Redesigning an antibody Fv against a bis(5'-nucleosyl)-tetraphosphatase

The target is bis(5'-nucleosyl)-tetraphosphatase [asymmetrical] from unclassified Candidatus Peregrinibacteria.

Target sequence: MAREHSAGIIVFRRVRDKQLYLILHYQAGHWGFPKGHIEFEETDKEAATREVAEETGIYSIDIDDNFHEELKYMFTDGDHKILKTVTFFLGETNQEEVTLSKEHKDYKWLPFNFAYKTVTFESTKELLRKADDYLNSQSDGNL

Starting VH and VL, each numbered sequentially: VH: EVQLVESGGGLVQPGGSLRLSCAASGFRVLDGLMHWVRQAPGKGLEWVGWIHSEEGETDYADSVKGRFTISADTSKNTAYLQMNSLRAEDTAVYYCARPKGPRFYWGQGTLVTVSS VL: DIQMTQSPSSLSASVGDRVTITCRASQDISDYLAWYQQKPGKAPKLLIYSADSLESGVPSRFSGSGSGTDFTLTISSLQPEDFATYYCQQSLYASWTFGQGTKVEIK

Modelled complex:
């Protein structure tokens, strides 16, 4: 059984107390978050940070220390079974401008409801819901 | 050049099964979504489902969910549509199609006839 | 689900006529709209992608316009080979939806 592991970041901005999520349109046809495979001896966080920078030009991200989600699922390619895992972090940026890599054709900053409708994979939709629930549950009454 | 070639269509009885193939060239099935779209005689186009082979994700139209399964073999550069519990209303020409950037590529279709 | 509604369902026109076909989406789909031509017994042929971009090899008499919810395919001077059915397609979501089609008949 083959194994593949990737890491990415759910990137958001705050605008007037609303979270706007960065959703990328891949040349492959789907909408999702920036992510990619681990290279060399990178940690998951290092790989995720590098992938966001490469895919979006966003270098200024405050990664949340308390949010970390893993997607884990198996699928079949021909007669081979593949175990896929993807680690997602949650990160805030103040950088609105996006410079896409060649593997992407479009991007949008969307509030949760539109982002949820727009992301293509059910696994990505559930991940986004967990991130949004997490952010809305945060206490900041003194700020 | 992108080319998609469907095969495996034919006559099948209600309740039967059939597997369609979509052989791709000029791109890798691994690189993006592969779609199946069907067209019943004299009717419009109906999306059936998609597979993303690299991500291992699929989705289906409600009309076929639970009966049809989309799969792929990236070593053969081929996507498949396994059709089970076939009904008369599944009679159609089945196309595979794929996005590449903002554009779309289609095969020529394969006819499936579900009749006793 | 995004509903795509084409108008008219059919039309008859003479060679040389300007033909206009409309497509309305049930929600904003930005420019994620394609137009196809289909002749009997053939696969759909892409004419326009991204609402207004002409596919390679498609004659310049075809053009697309619109954004958001309202889109138009125009054939500036209808030719005998343009007898076909035309479909719009949204691709904002990967669960594609198509208009019901517009049959163009040459008088």
């Amino acid at each position: 059984m083959a194994r593949e592991h990737s890491a990415g970041i759910i990137v958001f901005r705050r605008v007037r107390d609303k979270q706007l999520y960065l959703i990328l349109h891949y040349q492959a046809g789907h909408w999702g978050f920036p992510k990619g495979h681990i290279e060399f001896e990178e940690t998951d966080k290092e790989a995720a940070t590098r992938e966001v920078a490469e895919e979006t030009g966003i270098y200024s991200i405050d990664i949340d220390d308390n949010f970390h989600e893993e997607l884990k699922y198996m699928f079949t390619d021909g007669d081979h079974k593949i175990l896929k895992t993807v680690t997602f972090f949650l990160g805030e940026t103040n950088q609105e401008e996006v410079t896409l890599s060649k593997e992407h054709k479009d991007y949008k900053w969307l509030p949760f409801n539109f982002a949820y409708k727009t992301v293509t994979f059910e696994s990505t939709k559930e991940l986004l819901r967990k991130a949004d629930d997490y952010l809305n549950s945060q206490s900041d009454g003194n700020l | 050049e992108v080319q998609l070639v469907e095969s495996g269509g034919g006559l099948v009885q209600p309740g039967g099964s059939l597997r369609l193939s979509c052989a791709a060239s000029g791109f890798r099935v691994l690189d993006g979504l592969m779609h199946w779209v069907r067209q019943a005689p004299g009717k419009g186009l109906e999306w059936v489902g998609w597979i993303h082979s690299e991500e291992g994700e699929t989705d289906y139209a409600d009309s076929v969910k639970g009966r049809f399964t989309i799969s792929a073999d990236t070593s053969k550069n081929t996507a498949y549509l396994q059709m089970n519990s076939l009904r008369a209303e599944d009679t159609a020409v089945y196309y595979c199609a794929r996005p590449k950037g903002p554009r779309f590529y289609w095969g020529q279709g394969t006819l499936v006839t579900v009749s006793s | 689900d995004i509903q795509m509604t084409q108008s008219p369902s059919s039309l008859s026109a003479s060679v040389g006529d300007r033909v206009t076909i409309t497509c309305r989406a049930s929600q904003d789909i930005s420019d994620y709209l394609a137009w196809y031509q289909q002749k009997p017994g053939k696969a759909p042929k892409l004419l326009i992608y991204s609402a207004d971009s002409l596919e390679s090899g498609v004659p310049s008499r075809f053009s697309g316009s619109g954004s958001g919810t309202d889109f138009t395919l125009t054939i500036s001077s209808l030719q005998p080979e343009d007898f076909a059915t035309y479909y719009c397609q949204q691709s904002l979501y990967a669960s594609w939806t198509f208009g019901q089609g517009t049959k163009v008949e040459i008088k």

All structures and effects on binding described here were predicted by computer, and none was measured in a laboratory.

1. VH Asp31Ser/VL Tyr32Phe gave a much lower predicted affinity than the parent, the starting design. VL Tyr32, in CDR-L1, had hydrogen-bonded to the target's His25 and Asp106 and packed against His25 and Trp31. Phenylalanine kept the packing but, lacking a hydroxyl, lost the bonds. VH residue 31 only grazed the target's Ala28 before and after, so the missing hydroxyl was the likelier cause.

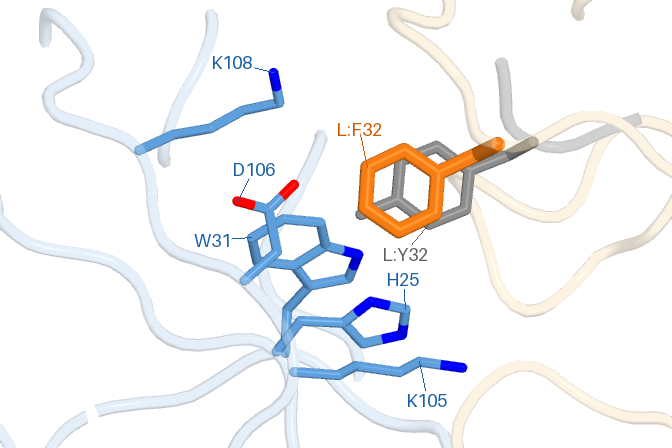
VL Tyr32Phe near the target's His25, Trp31 and Asp106, with the old side chain gray, the new one orange and target residues blue. Only one of the repeated predictions is pictured each time, with dashes for its possible hydrogen bonds; the description keeps to bonds found in a majority of the models.

2. With VH Leu33Arg/Trp50Leu, predicted affinity fell sharply. In the parent, Leu33 of CDR-H1 formed a backbone hydrogen bond with the target's Ala28 and rested against Gly29 and His30, while Trp50 of CDR-H2 covered the target's Thr120 and Phe121. The variant could not be placed reliably. Adding a long, charged side chain and removing a broad ring could each have spoiled this packing.

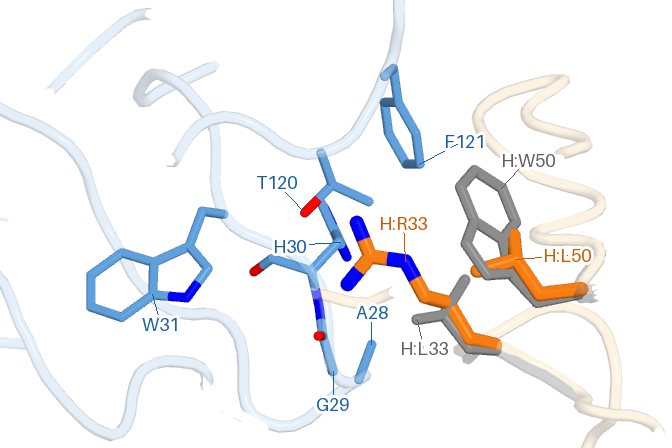
VH Leu33Arg/Trp50Leu, overlaid on the parent's pose, near the target's Gly29, His30, Thr120 and Phe121.

3. VL Tyr32Glu was expected to be a weaker binder than the parent. Glutamate kept a hydrogen bond to the target's His25 and formed a salt bridge with Lys105. However, it gave up the ring's packing and put a negative charge beside the target's Asp106, to which tyrosine had hydrogen-bonded. The salt bridge apparently could not offset those costs.

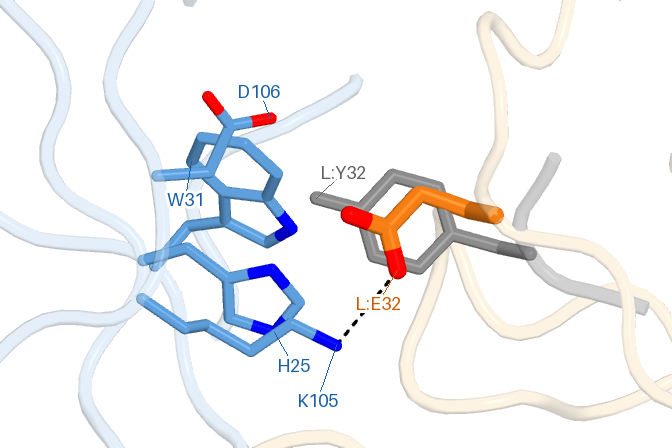
VL Tyr32Glu with the target's His25, Trp31, Lys105 and Asp106.

4. Predicted affinity was far lower for VH Ser53Pro/VL Tyr32Phe. Ser53, in CDR-H2, had only brushed the target's Phe75, and the variant's orientation was too uncertain to read contacts from. Proline may have distorted the loop, but VL residue 32 had again lost its hydroxyl, so the effects could not be separated.

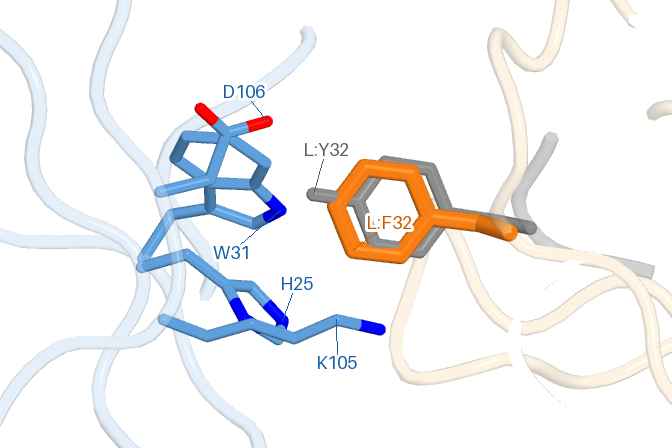
VL Tyr32Phe beside the target's His25, Trp31 and Asp106.

5. VL Tyr32Met was expected to be a much weaker binder. Methionine still packed against the target's His25 and Trp31, but the hydrogen bonds to His25 and Asp106 disappeared, and VH Leu33 lost touch with the target's His30. This lone replacement suggested that hydrophobic contact was not enough at a site with polar partners.

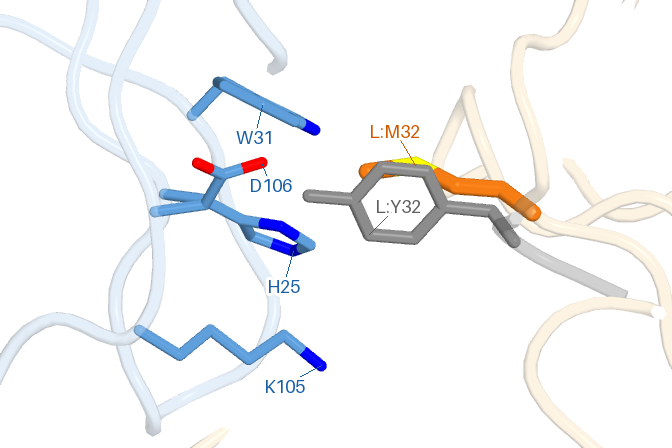
VL Tyr32Met with the target's His25, Trp31 and Asp106.

6. VH Asp31Ile/VL Tyr32His lowered predicted affinity. VH Ile31 made no lasting contact. VL His32 packed against the target's His25 and Asp106 and hydrogen-bonded to Asp106, but lost the bond to His25 and the contact with Trp31. Elsewhere, VH Glu55 met the target's Tyr73, and VL Asp31 came near the similarly charged Asp106. Like glutamate, histidine kept some of tyrosine's hydrogen bonding, perhaps explaining why those variants suffered less than the ones with phenylalanine or methionine.

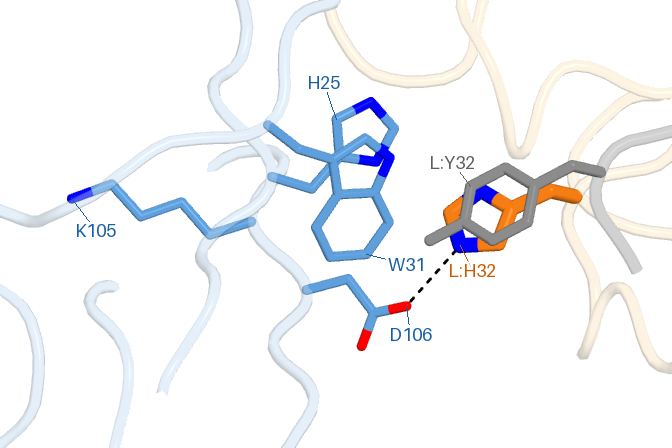
VL Tyr32His near the target's His25, Trp31 and Asp106.

7. For VH Met34Ile/Pro99Glu, predicted affinity dropped a long way. Met34, in CDR-H1, had no persistent contact with the target, whereas Pro99, in CDR-H3, lay against the target's Gly29. No dependable complex emerged. A charge may have been poorly tolerated in that close contact, or branched isoleucine may have disturbed the packing within VH.

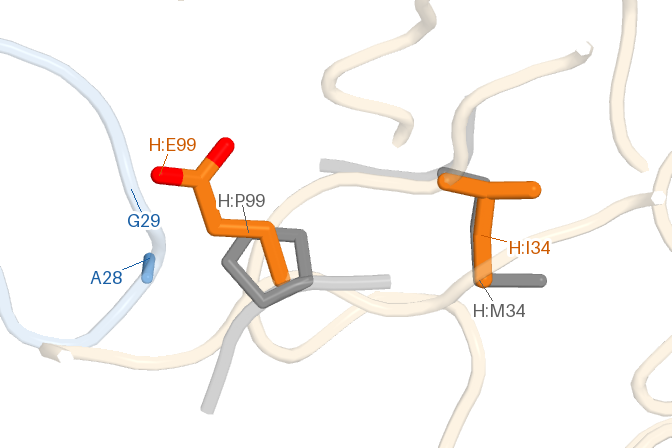
VH Met34Ile/Pro99Glu, overlaid on the parent's pose, near the target's Ala28 and Gly29.

8. VH Glu57Asp raised predicted affinity and became the parent. The shorter CDR-H2 side chain still packed against the target's Phe121, but traded a hydrogen bond to Ser123 for one to the backbone of Glu122, at the start of a helix. Such sites often suit a carboxylate because their backbone NH groups are exposed. VH Glu54 and Glu55 also packed against the target's Tyr73, with Glu54 hydrogen-bonding to it, while Glu55 lost its salt bridge to the target's Lys35. The benefit may have come from this wider adjustment.

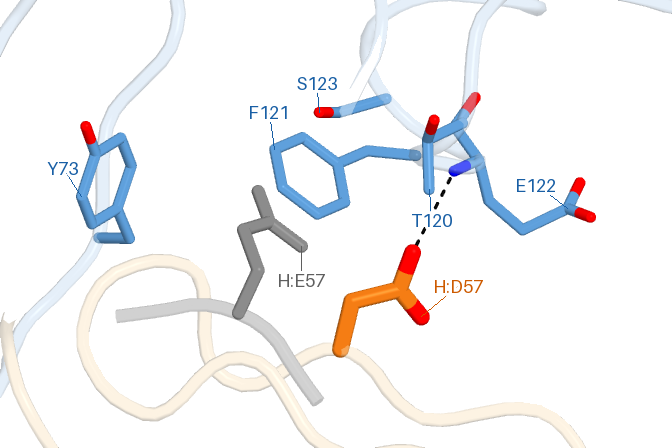
VH Glu57Asp with the target's Tyr73, Phe121, Glu122 and Ser123.

9. VH His52Val was expected to be a far weaker binder than the new parent. His52, in CDR-H2, had packed against the target's Phe121, and with valine there the binding mode became uncertain. A short, branched side chain probably could not stand in for a flat ring against that phenylalanine.

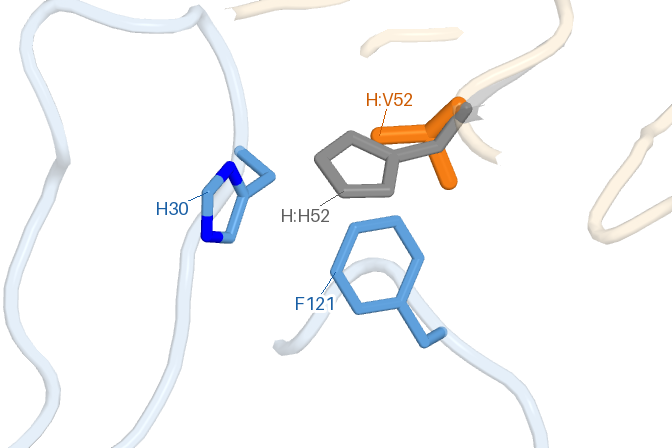
VH His52Val, overlaid on the parent's pose, near the target's His30 and Phe121.

10. Predicted affinity was much lower with VH Trp50Gln/Asp57Thr. Both original residues had touched the target's Phe121, and the variant had no trustworthy placement. It lacked the large ring over the target's Thr120 and the carboxylate bonded to Glu122. Together with trial 2, this hinted that Trp50 mattered, although it was never replaced alone.

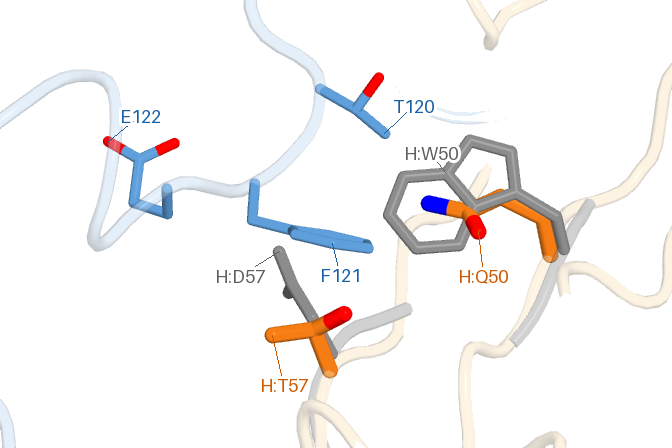
VH Trp50Gln/Asp57Thr beside the target's Thr120, Phe121 and Glu122.

11. VH Pro99Val/VL Ser30Phe left predicted affinity about the same, and the parent was kept. Valine, compact and nonpolar like proline, preserved the contact with the target's Gly29. In CDR-L1, Phe30 packed against the target's Lys108 and Phe114, where serine had only skimmed Lys108. VH His52 and Glu54 gained hydrogen bonds to the target's His30 and Lys84, respectively. Meanwhile, VH Arg28 lost a salt bridge to the target's Asp77, and VH Leu30 left Phe75 and Asp77, so gains and losses may have cancelled.

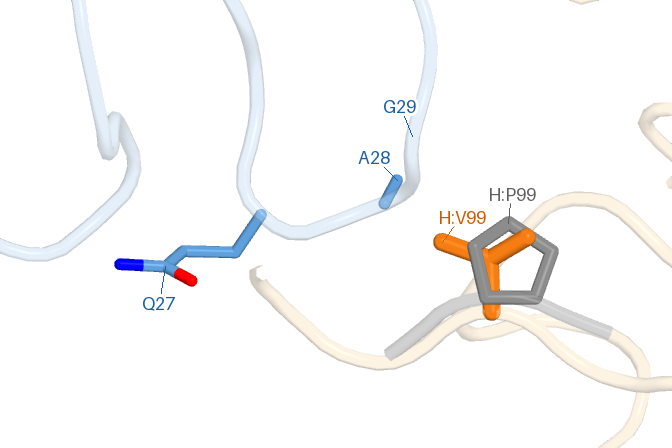
VH Pro99Val near the target's Gln27, Ala28 and Gly29.

12. VL Leu92Tyr/Tyr93Leu was expected to be a stronger binder and was carried forward. The swap moved the aromatic ring one place along CDR-L3. Tyr92 kept leucine's backbone hydrogen bond to the target's Trp31 and added packing against Trp31 and Thr118. Leu93 still touched Thr118 but no longer reached Lys117, and VH Pro99 slipped off the target's Gly29. The ring seemed better placed at 92, spanning a target strand and helix, though neither replacement was tried alone.

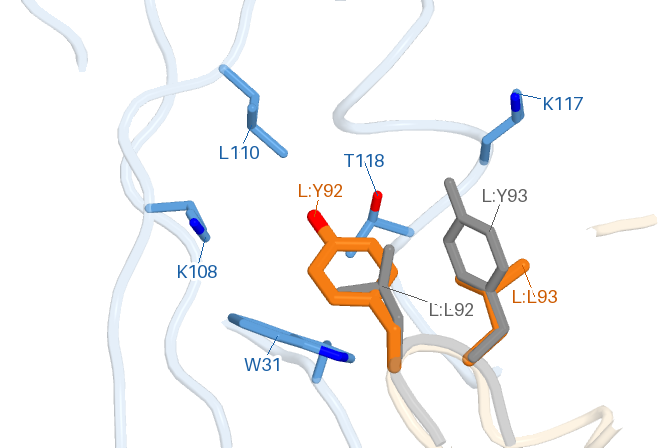
VL Leu92Tyr/Tyr93Leu with the target's Trp31, Lys117 and Thr118.

13. With VH Gly32Tyr/Asp57Glu, predicted affinity was higher, and this design became the parent. Glycine in CDR-H1 had scarcely met the target's Ala28, whereas tyrosine packed against Gln27 and Ala28. The restored Glu57 lay against the target's Phe121 and Glu122 and hydrogen-bonded to the backbone of Glu122 and Ser123, as well as to the Ser123 side chain. VH Leu33 gained packing with the target's His30 and Phe121, and VH Thr74 bonded to the backbone of Gly78, although VH Gly101 lost its backbone bond to Gln27. Since aspartate had been preferred in trial 8, Tyr32 may have supplied the gain, or the best length at 57 may have depended on its surroundings.

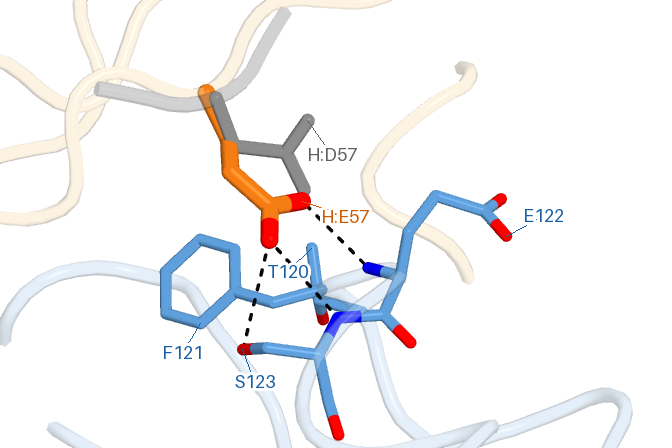
VH Asp57Glu beside the target's Phe121, Glu122 and Ser123.

14. Predicted affinity barely changed with VH Glu55Leu/Gly101Ser, which was not kept. Leu55 preserved the packing against the target's Tyr73 and Phe121 but lost the hydrogen bond to Ser123. In CDR-H3, Ser101 merely brushed the target's Gln27, without glycine's backbone bond to Lys105. Other contacts went too, including the bond from VL Tyr32 to the target's His25. The contacts did not explain why these losses cost so little.

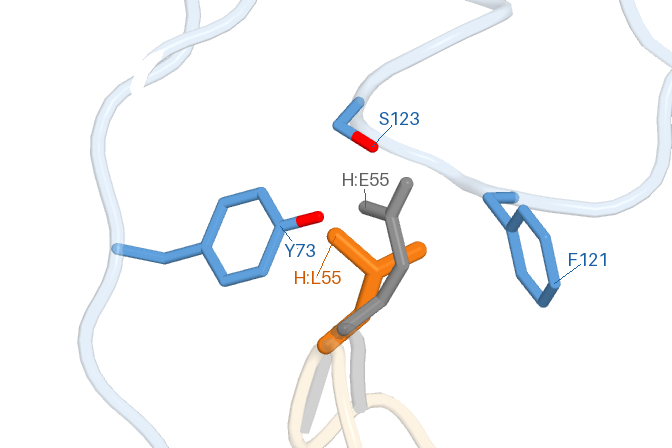
VH Glu55Leu with the target's Tyr73, Phe121 and Ser123.

15. VL Leu93Phe/Ala94Thr was expected to bind about as well as the parent, which stayed in place. Phe93 packed against the target's Phe114 and Lys117 instead of Thr118, and Thr94 made fuller contact with Thr120 than alanine had. VL Tyr92, however, lost its contact with the target's Lys108. The larger side chains appeared to redistribute the packing without improving it.

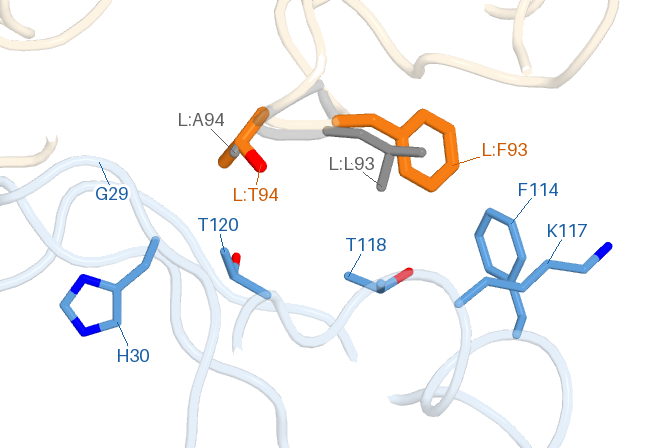
VL Leu93Phe/Ala94Thr near the target's Phe114, Lys117, Thr118 and Thr120.

16. VH Leu33Tyr/Gly101Arg brought a steep fall in predicted affinity. Leu33 had fitted among the target's Gly29, His30 and Phe121, and Gly101 had bonded through its backbone to the target's Lys105. The variant found no reliable position. Tyrosine may have been too bulky at 33, as arginine may have been in trial 2, but Arg101 also added bulk and a positive charge near a lysine.

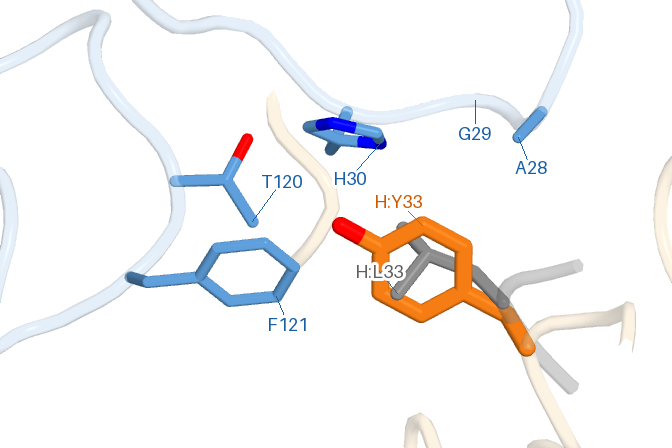
VH Leu33Tyr beside the target's Ala28, Gly29, His30 and Phe121.

17. VH Glu54Lys/Glu55Tyr made little difference to predicted affinity and was not adopted. Lys54 still touched the target's Phe75 but lost glutamate's salt bridge to Lys84 and its contacts with Tyr73. Tyr55 kept the packing on the target's Tyr73 and Phe121, extended it to His30 and Lys35, and hydrogen-bonded to Lys35 instead of Ser123. VH Leu33 lost contact with the target's Phe121. The broader reach at 55 may have compensated for the losses at 54.

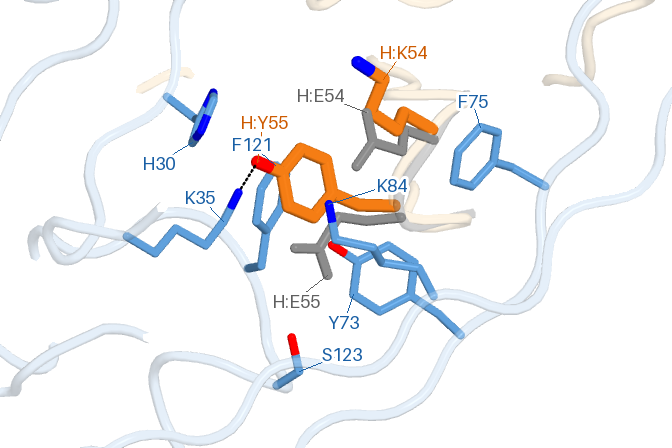
VH Glu54Lys/Glu55Tyr with the target's His30, Lys35, Tyr73, Phe75, Lys84 and Phe121.

The best design overall came from trial 13. It differed from the start by VH Gly32Tyr and VL Leu92Tyr/Tyr93Leu, with VH residue 57 back at glutamate. Its predicted affinity was far higher than the starting design's, and its interface was modelled with confidence.

Final sequences: VH: EVQLVESGGGLVQPGGSLRLSCAASGFRVLDYLMHWVRQAPGKGLEWVGWIHSEEGETDYADSVKGRFTISADTSKNTAYLQMNSLRAEDTAVYYCARPKGPRFYWGQGTLVTVSS VL: DIQMTQSPSSLSASVGDRVTITCRASQDISDYLAWYQQKPGKAPKLLIYSADSLESGVPSRFSGSGSGTDFTLTISSLQPEDFATYYCQQSYLASWTFGQGTKVEIK

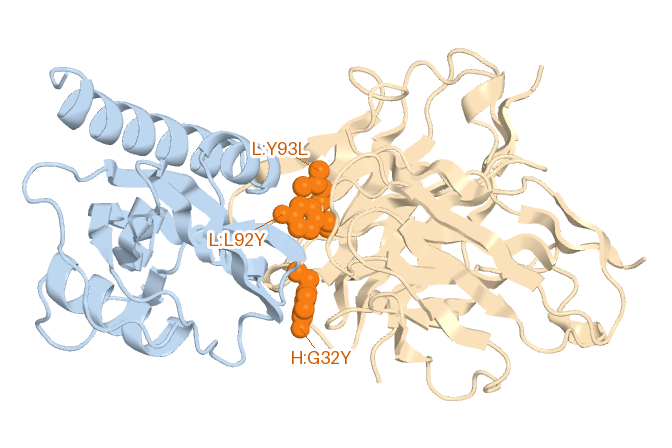
The final complex, with the target pale blue, the binder pale orange and side chains that differ from the start shown as orange spheres.

The predictions favored a binder that combined rings with well-placed hydrogen bonds. Facing the target's His25, Trp31 and Asp106, they preferred tyrosine at VL 32, which offered both packing and a hydroxyl. Around the target's Phe121, they favored tryptophan at VH 50, histidine at VH 52 and an acidic residue at VH 57 to meet the start of the helix. Along the target's Gln27 to His30, the best design had tyrosine at VH 32, leucine at VH 33 and proline at VH 99. Against the target's Trp31 and Thr118, tyrosine at VL 92 paired well with leucine at VL 93. VH 54 and 55 and VL 30, 93 and 94 accepted other side chains with no predicted gain.

The clearest things to avoid, according to the predictions, were replacing VL Tyr32, especially with a nonpolar residue, and putting valine in place of VH His52. On the less certain evidence of paired replacements, they also argued against removing the ring at VH 50, enlarging VH 33 or placing a negative charge at VH 99.